# Designing a minibinder for an anti-sigma factor antagonist

The target is an anti-sigma factor antagonist from Oceanospirillales.

Target sequence: MALELYLEEYHELAVITLEGALLASNADYLQNAVTLLLEDGYSRIVIDCEDLISMNSDGLAVLSDLVRELSSRESEGRLVLCNVSTRIRGLIHLSGLDQFLETVSGKNHAIDRVMH

Starting binder sequence: SRFRLNGEEQTEEEIAEGSAERKKRFIEMLEGTYRGLKKDAENSSTSPVIDELLEKFAALKEKLKFEDLDNDEEFDVLEEMYEISEKLKELMSQ

Co-folded model of the target and the binder:
Amino acid sequence: MALELYLEEYHELAVITLEGALLASNADYLQNAVTLLLEDGYSRIVIDCEDLISMNSDGLAVLSDLVRELSSRESEGRLVLCNVSTRIRGLIHLSGLDQFLETVSGKNHAIDRVMH
Amino acid sequence: SRFRLNGEEQTEEEIAEGSAERKKRFIEMLEGTYRGLKKDAENSSTSPVIDELLEKFAALKEKLKFEDLDNDEEFDVLEEMYEISEKLKELMSQ
């Protein structure tokens, strides 16, 4: 199953929409995309998971790496996920990432959270 | 404006190396979860049900660490571990 990433850019804000499955073969796609955005000065990242059907330990590890990368930046980067399915939210909780990774119910809410 | 992002093609070896590194970090995260559940259990009333659930959680964690699971098998194990962790939290909050 393939993964597609779609990017929307605003001032200091980037919204990445995930479509498909986040697995071993494509986990670096998301990580590299976020790293490049951060290098380009985007400090506020929303990941929209409405069309994310599945992910596994590779996906969860990438999310952990992203949280760590954002927390190490001097400008206090923000990362919020939205539209996360119940199954995937359970895995986020199992891994303990819910302590560091915000999930909210919709894209507009996520944008508000990263901007305020 | 919205753009489709392109990913870089990877060899099978590069994918396997990346996945092995990510799996190692993920297991470390689950070790942390397990350690927290054990600590909470030590601070609550003793119960054979809690002890059995902790043993099962640990066994599933070892299965993830040492067995070569496909994506469906991995997902099933993770869901079971999640369900166990939620049951433990429920029992220990009473």
């Amino acid at each position: 199953m393939a993964l597609e990433l779609y990017l929307e850019e605003y001032h200091e804000l980037a919204v990445i929409t995930l479509e498909g499955a986040l697995l071993a073969s494509n986990a670096d796609y998301l990580q590299n995309a976020v790293t490049l955005l951060l290098e380009d000065g985007y400090s506020r990242i929303v990941i929209d998971c409405e069309d994310l059907i599945s992910m596994n330990s590779d996906g969860l590890a990438v999310l952990s790496d992203l949280v760590r990368e954002l927390s190490s930046r001097e400008s206090e980067g923000r990362l919020v996920l939205c539209n996360v399915s119940t199954r995937i939210r359970g895995l986020i909780h199992l891994s303990g990432l819910d302590q560091f990774l915000e999930t909210v119910s919709g894209k507009n809410h996520a944008i508000d959270r990263v901007m305020h | 404006s919205r753009f489709r992002l392109n990913g870089e093609e990877q060899t099978e070896e590069e994918i396997a190396e990346g996945s092995a590194e990510r799996k190692k970090r993920f297991i470390e995260m689950l070790e942390g979860t397990y350690r927290g559940l054990k600590k909470d259990a030590e601070n609550s009333s003793t119960s054979p049900v809690i002890d059995e659930l902790l043993e099962k959680f640990a066994a599933l964690k070892e299965k993830l660490k040492f067995e070569d699971l496909d994506n469906d098998e991995e997902f099933d194990v993770l869901e079971e571990m999640y369900e166990i962790s939620e049951k433990l939290k429920e029992l220990m909050s009473q």

All structures and binding effects described here were predicted by computation, and none was measured.

1. The first candidate carried R4P in the binder's first strand, and predicted binding was essentially unchanged. Arg4 had formed a salt bridge with target Glu4 and packed on target Tyr6, whereas proline only grazed target Glu4 and Leu5. With small contact changes elsewhere, the salt bridge appeared dispensable. The starting design remained the current lead.

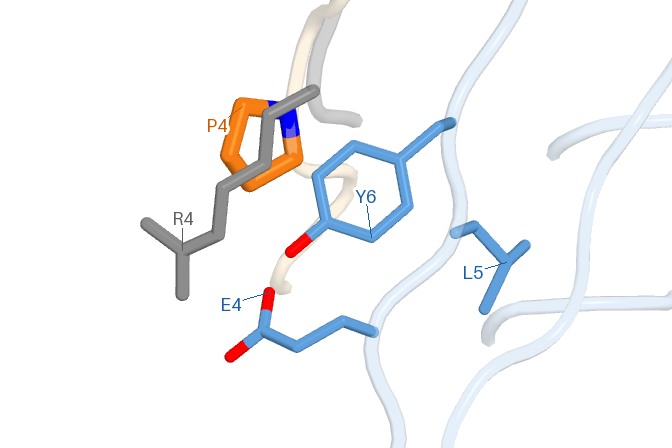
R4P beside target Glu4, Leu5 and Tyr6, with the old side chain in gray, the new one in orange and target residues in blue. Here and below, any dashes link polar atoms that lie close in one sampled model; only those that persist from model to model count as bonds in the text.

2. I15F/E74T was predicted to weaken binding severely. Ile15, in the binder's first helix, had packed on target Ala24 and Ser25, while Glu74, in the third, had packed on target Asn56 and hydrogen bonded to target Ser57. The candidate could not be placed reliably on the target, so there were no new contacts to interpret, and neither mutation could be singled out.

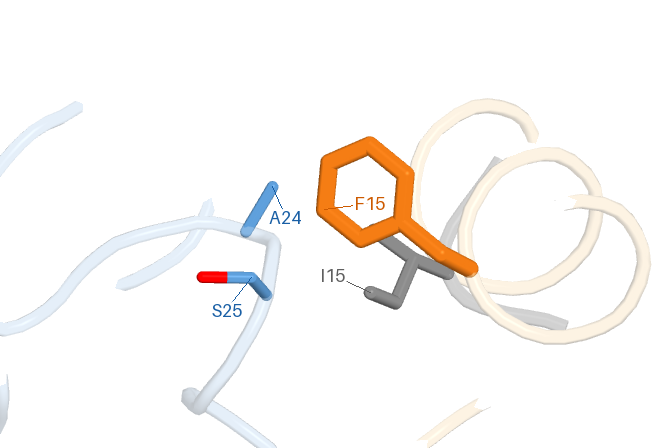
The I15F site with target Ala24 and Ser25.

3. For R22E/T33S, both in the first helix, the predicted effect was strongly negative. Binder Arg22 had made salt bridges with target Asp28 and Asp58, and binder Thr33 had hydrogen bonded to the backbone of target Leu94. No trustworthy bound structure emerged. Glutamate would probably be repelled by those aspartates, although the serine may also have contributed.

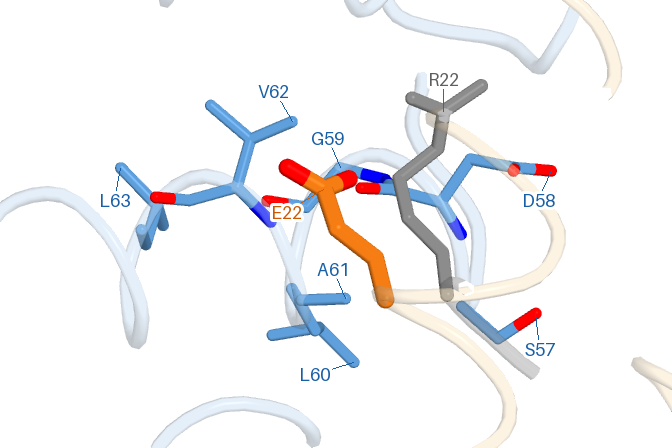
R22E laid onto the earlier design's pose, with target residues Ser57 through Leu63.

4. R22Q on its own was predicted to weaken binding greatly, again leaving the binder's position uncertain. Besides its salt bridges, Arg22 had packed on target Ala27, Asp58 and Ala61. Glutamine is polar but shorter and uncharged, which suggested that this acidic patch needed arginine's positive charge, its reach, or both.

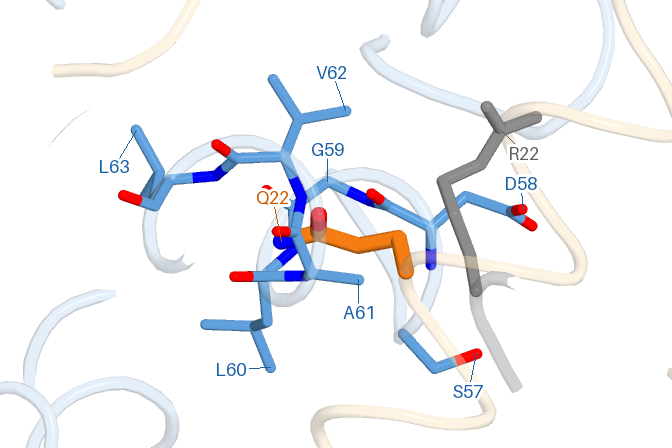
R22Q superimposed on the earlier design's pose, near target residues Ser57 through Leu63.

5. M81Y, in the third helix, had a large negative predicted effect. Met81 had packed on target Leu94, but tyrosine made only glancing contact with that residue and target Ser95. Binder Leu30, Thr33 and Phe57 also lost their hold on Leu94. The rigid ring probably did not fit where flexible methionine had, disturbing the whole cluster around this leucine.

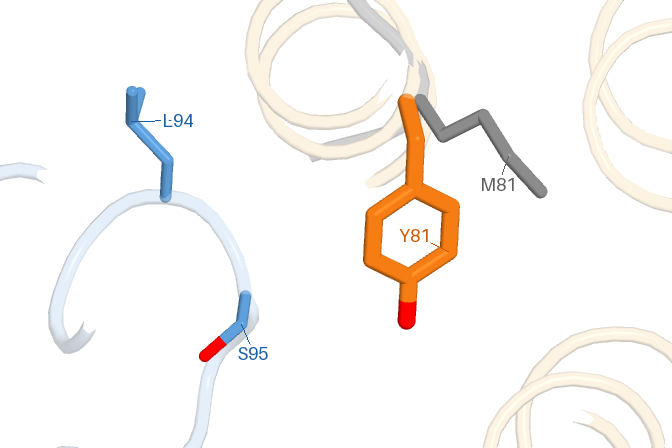
M81Y near target Leu94 and Ser95, with the old binder laid onto the new pose.

6. With R2T, predicted binding stayed about where it was. Arg2, in the first strand, had lain across target Tyr6, Glu8 and Thr17, and the shorter threonine reached only Glu8. Elsewhere, binder Asp76 gained a salt bridge with target Arg87. The lost packing was either worth little or offset, and the current lead was kept.

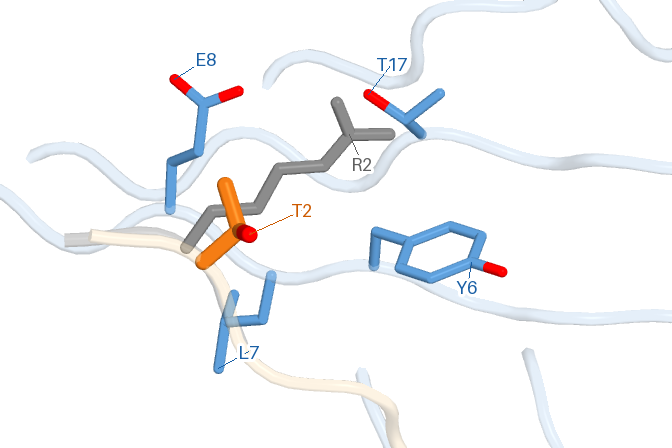
R2T alongside target Tyr6, Leu7, Glu8 and Thr17.

7. F75E, in the third helix, was predicted to strengthen binding. Phe75 had packed on target Arg87 and Leu91. Glutamate still packed on Arg87, formed a salt bridge with it and hydrogen bonded to target Ser54. A bulky aromatic ring may have been a poor match for this partly polar site, so the gain could have come from its removal as much as from the new bonds. This candidate became the current lead.

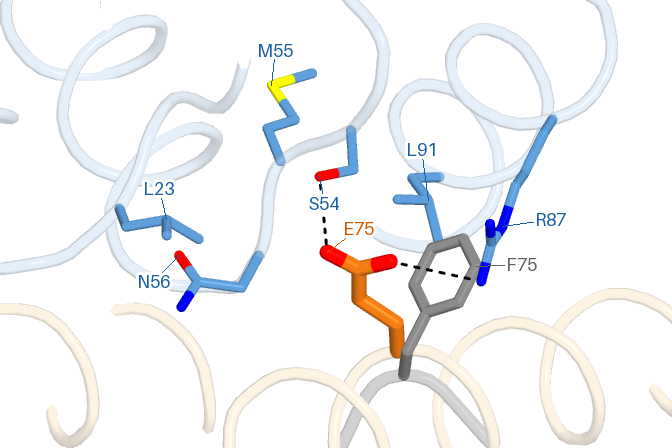
F75E among target Leu23, Ser54, Met55, Asn56, Arg87 and Leu91.

8. The predicted effect of Q10W, in a binder loop, was negative. Gln10 had hydrogen bonded to target Asp28, and tryptophan instead packed against target Asp28 and Tyr29. Covering a carboxylate with a large, mostly nonpolar ring may have cost more than the added packing returned.

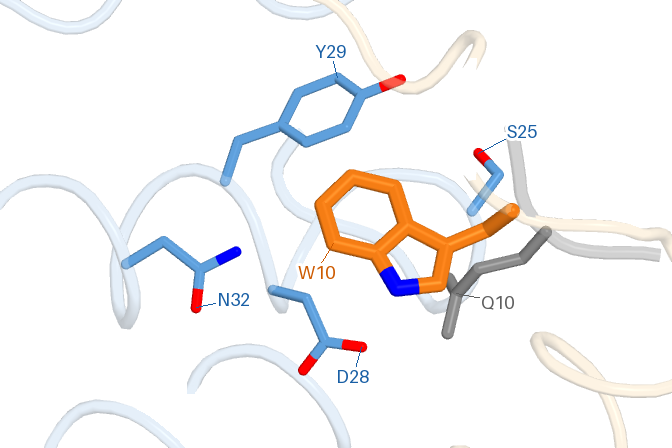
Q10W with target Ser25, Asp28, Tyr29 and Asn32.

9. R22Q, now added to the lead carrying Glu75, was predicted to weaken binding sharply. Glutamine kept the packing on target Ala61 but lost arginine's contact with Ala27 and its salt bridges to Asp28 and Asp58. Binder Ile15 also slipped off target Ala24. Arg22 thus seemed to anchor the first helix, and a little extra packing along the binder's strand did not make up for it.

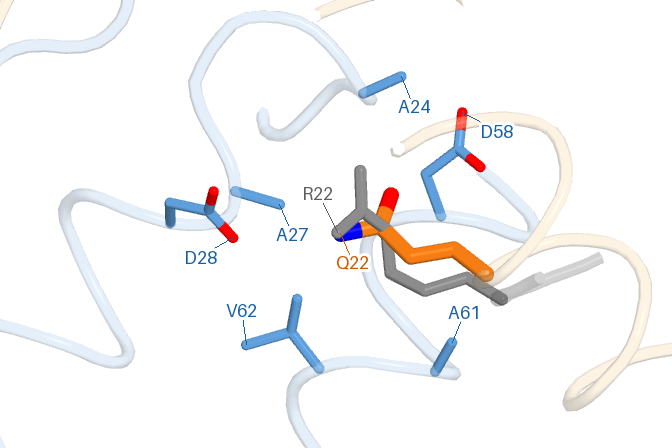
R22Q amid target Ala24, Ala27, Asp28, Asp58, Ala61 and Val62.

10. E75M made no appreciable difference to predicted binding. Methionine gave up the hydrogen bond to target Ser54 and the salt bridge to target Arg87, and packed on target Asn56, Arg87 and Leu91 instead. Flexible nonpolar packing apparently served about as well as charge pairing here. The current lead retained Glu75.

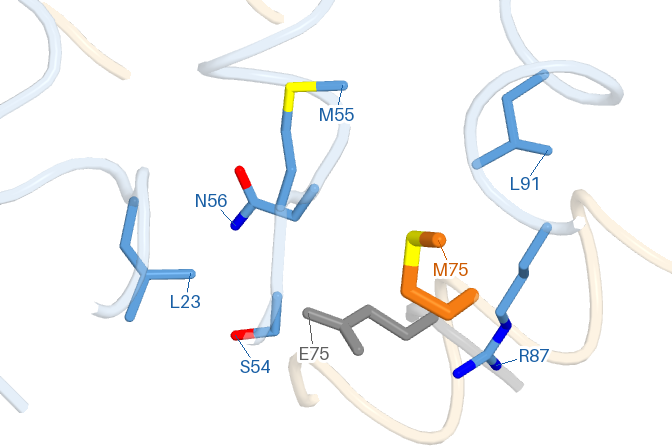
E75M surrounded by target Leu23, Ser54, Met55, Asn56, Arg87 and Leu91.

11. E74L was predicted to weaken binding. Binder Glu74 had hydrogen bonded to both the backbone and the side chain of target Ser57, while leucine merely packed on target Asn56. A hydrocarbon side chain cannot accept hydrogen bonds, so the likely cost was leaving the serine without its polar partner.

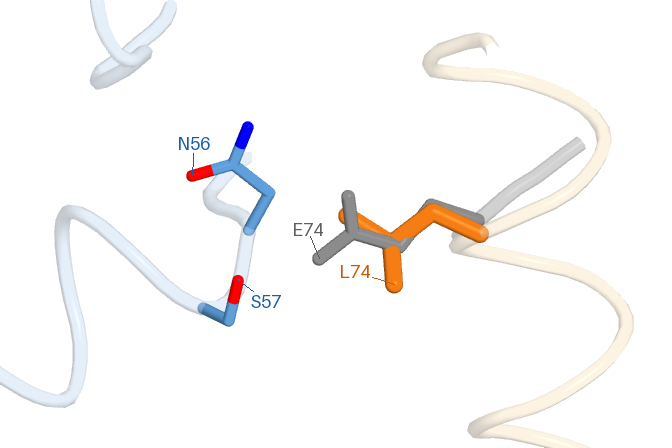
E74L next to target Asn56 and Ser57.

12. Combining I15L/N71A had a strongly negative predicted effect. At binder position 15, leucine still touched target Ser25 but no longer Ala24. In the third helix, Asn71 had packed on target Leu23 and hydrogen bonded to target Asn56, whereas alanine made no lasting contact. Both mutations loosened the grip on the target's loops, and their shares of the loss could not be separated.

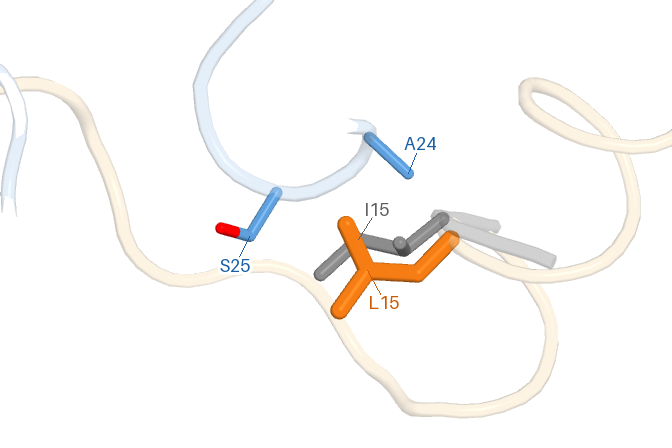
The I15L site beside target Ala24 and Ser25.

13. For M29I, in the first helix, the predicted effect was negative. In the current lead, Met29 had packed on target Ser64, and isoleucine contacted target Ser95 instead. Binder Glu75 and Tyr82 picked up packing on target Met55 and His93, respectively. The contacts offered no clear explanation, though a shorter, branched side chain may have filled the space less well.

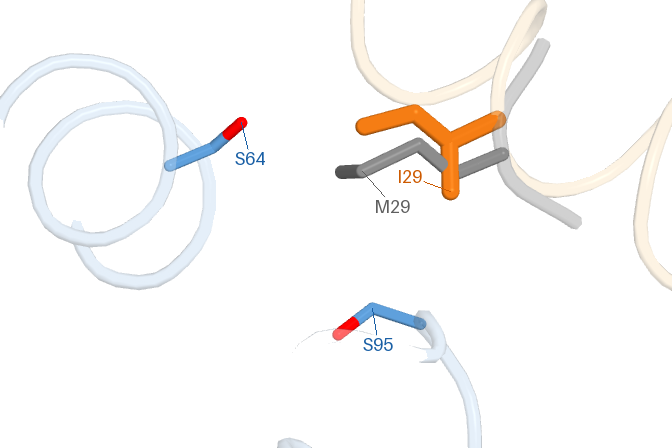
M29I with target Ser64 and Ser95.

14. E75V left predicted binding roughly level with the current lead, and was not carried forward. Valine packed on target Asn56 in place of glutamate's bonds to Ser54 and Arg87. Binder Glu79 gained packing on Arg87, and binder Leu78 lost it on target Leu91. Since glutamate, methionine and valine fared similarly, the earlier gain at position 75 probably owed more to losing phenylalanine than to making a salt bridge.

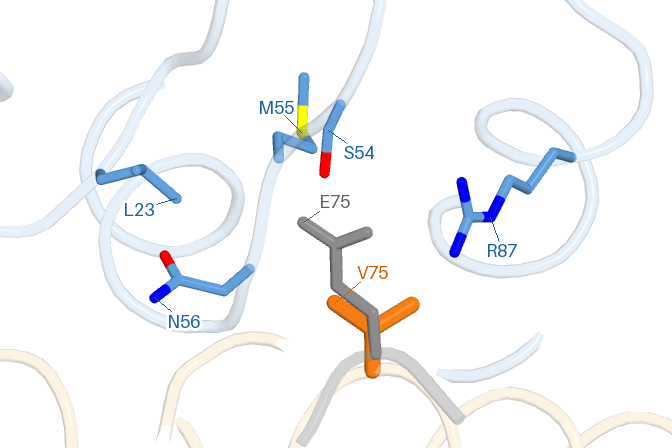
E75V near target Leu23, Ser54, Met55, Asn56 and Arg87.

15. R25M/E74F was predicted to weaken binding by a wide margin. Arg25, in the first helix, had made a salt bridge with target Asp65, albeit close to the like charge of target Arg68. Methionine only packed on target Ala61. Phenylalanine at position 74 hardly reached target Ser57, and binder Asn71 and Tyr82 lost their respective contacts with target Asn56 and Leu94. The missing Ser57 hydrogen bonds echoed E74L, but either mutation could have driven the decline.

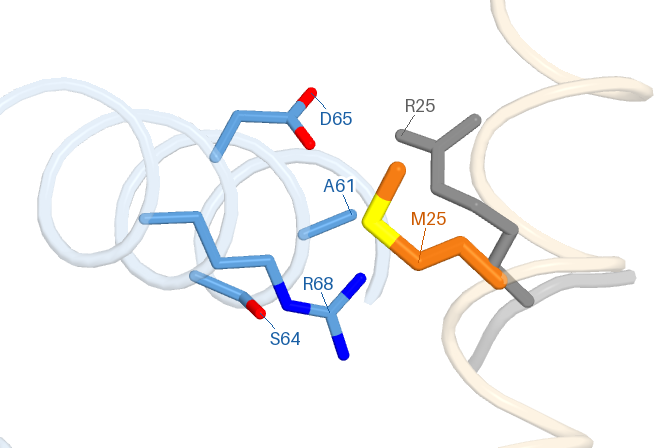
The R25M site with target Ala61, Ser64, Asp65 and Arg68.

16. The predicted effect of F26V/E74D was positive. In the first helix, Phe26 had packed on target Ser57 and Leu60, and valine packed on Ser57 and Ala61. Aspartate at position 74 preserved the hydrogen bonds to Ser57 while packing on it and on target Asn56. Binder Glu75 gained contact with target Met55 and Asn56, and binder Leu78 traded target Leu91 for Asn56. The smaller side chains may have let the helices settle closer, though neither mutation was tested alone. Both entered the current lead.

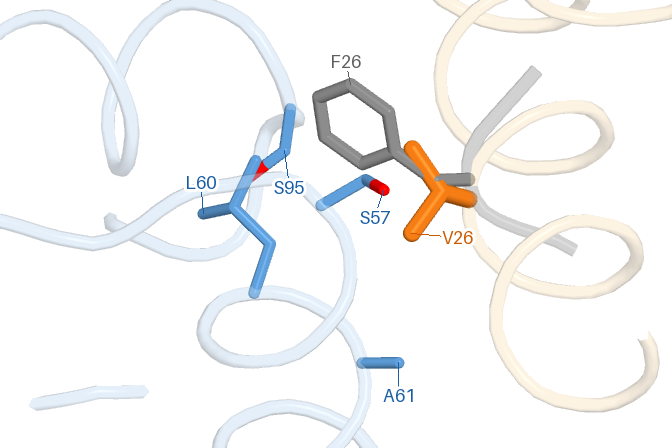
The F26V site among target Ser57, Leu60, Ala61 and Ser95.

17. G18R, in the first helix, was predicted to weaken binding substantially. Gly18 had made no persistent contact, and arginine added a salt bridge to target Asp28. Although binder Val26 gained packing on target Leu60, binder Arg22, Met29 and Asn71 lost theirs on target Ala27, Leu97 and Leu23, respectively. The long side chain may have crowded the interface or competed with Arg22 for Asp28.

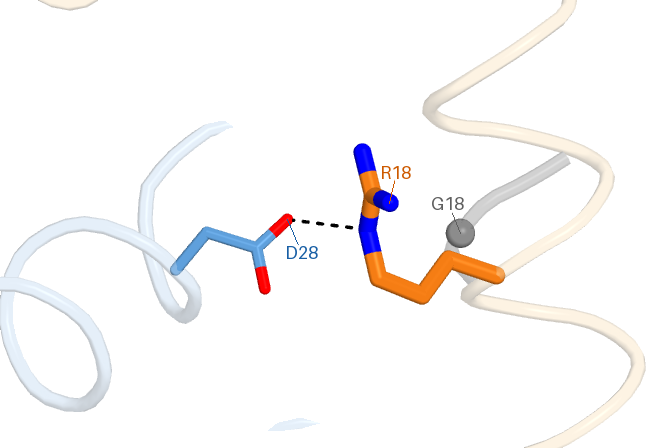
G18R beside target Asp28.

The best design overall was candidate 16, which carried F26V/E74D/F75E. It had a confidently modelled interface and was predicted to bind more strongly than the starting design.

Final binder sequence: SRFRLNGEEQTEEEIAEGSAERKKRVIEMLEGTYRGLKKDAENSSTSPVIDELLEKFAALKEKLKFEDLDNDEDEDVLEEMYEISEKLKELMSQ

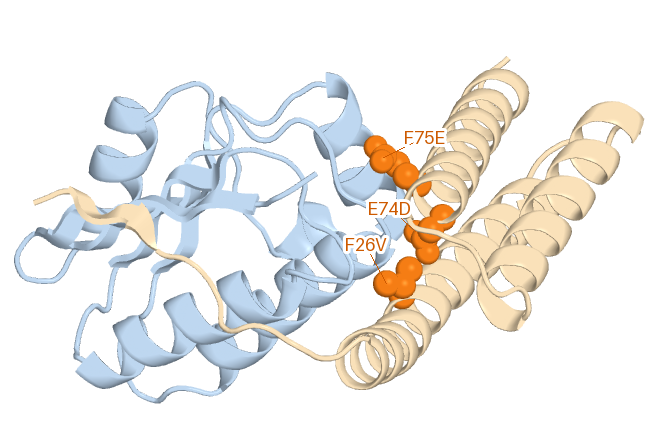
The final complex, with the target in pale blue, the binder in pale orange and the side chains that differ from the start as orange spheres.

Against this target, the predictions favored a positive anchor facing the acidic patch. Binder Arg22 paired with target Asp28 and Asp58, and even glutamine was a poor substitute. Adding arginine at binder position 18 or tryptophan at position 10 near that patch was disfavored. Binder Ile15, Arg25 and Asn71 also looked worth keeping, although they were changed only in double mutants.

At target Ser57, the predictions favored a carboxylate at binder position 74, either glutamate or the aspartate that arrived with Val26, over a hydrophobic side chain. Around target Leu94, they favored an undisturbed cluster of binder Leu30, Phe57, Leu78, Met81 and Tyr82, with Thr33 bonding to the target's backbone. Methionine was preferred to tyrosine at position 81 and to isoleucine at position 29.

Other positions were more forgiving. The binder's first strand paired with target Leu5 and Leu7 through the backbone and tolerated individual substitutions at positions 2 and 4, while position 75 accepted glutamate, methionine or valine. Aromatic bulk was the recurring thing to avoid: every candidate that introduced an aromatic ring was predicted to bind more weakly, and both improvements included the removal of a phenylalanine.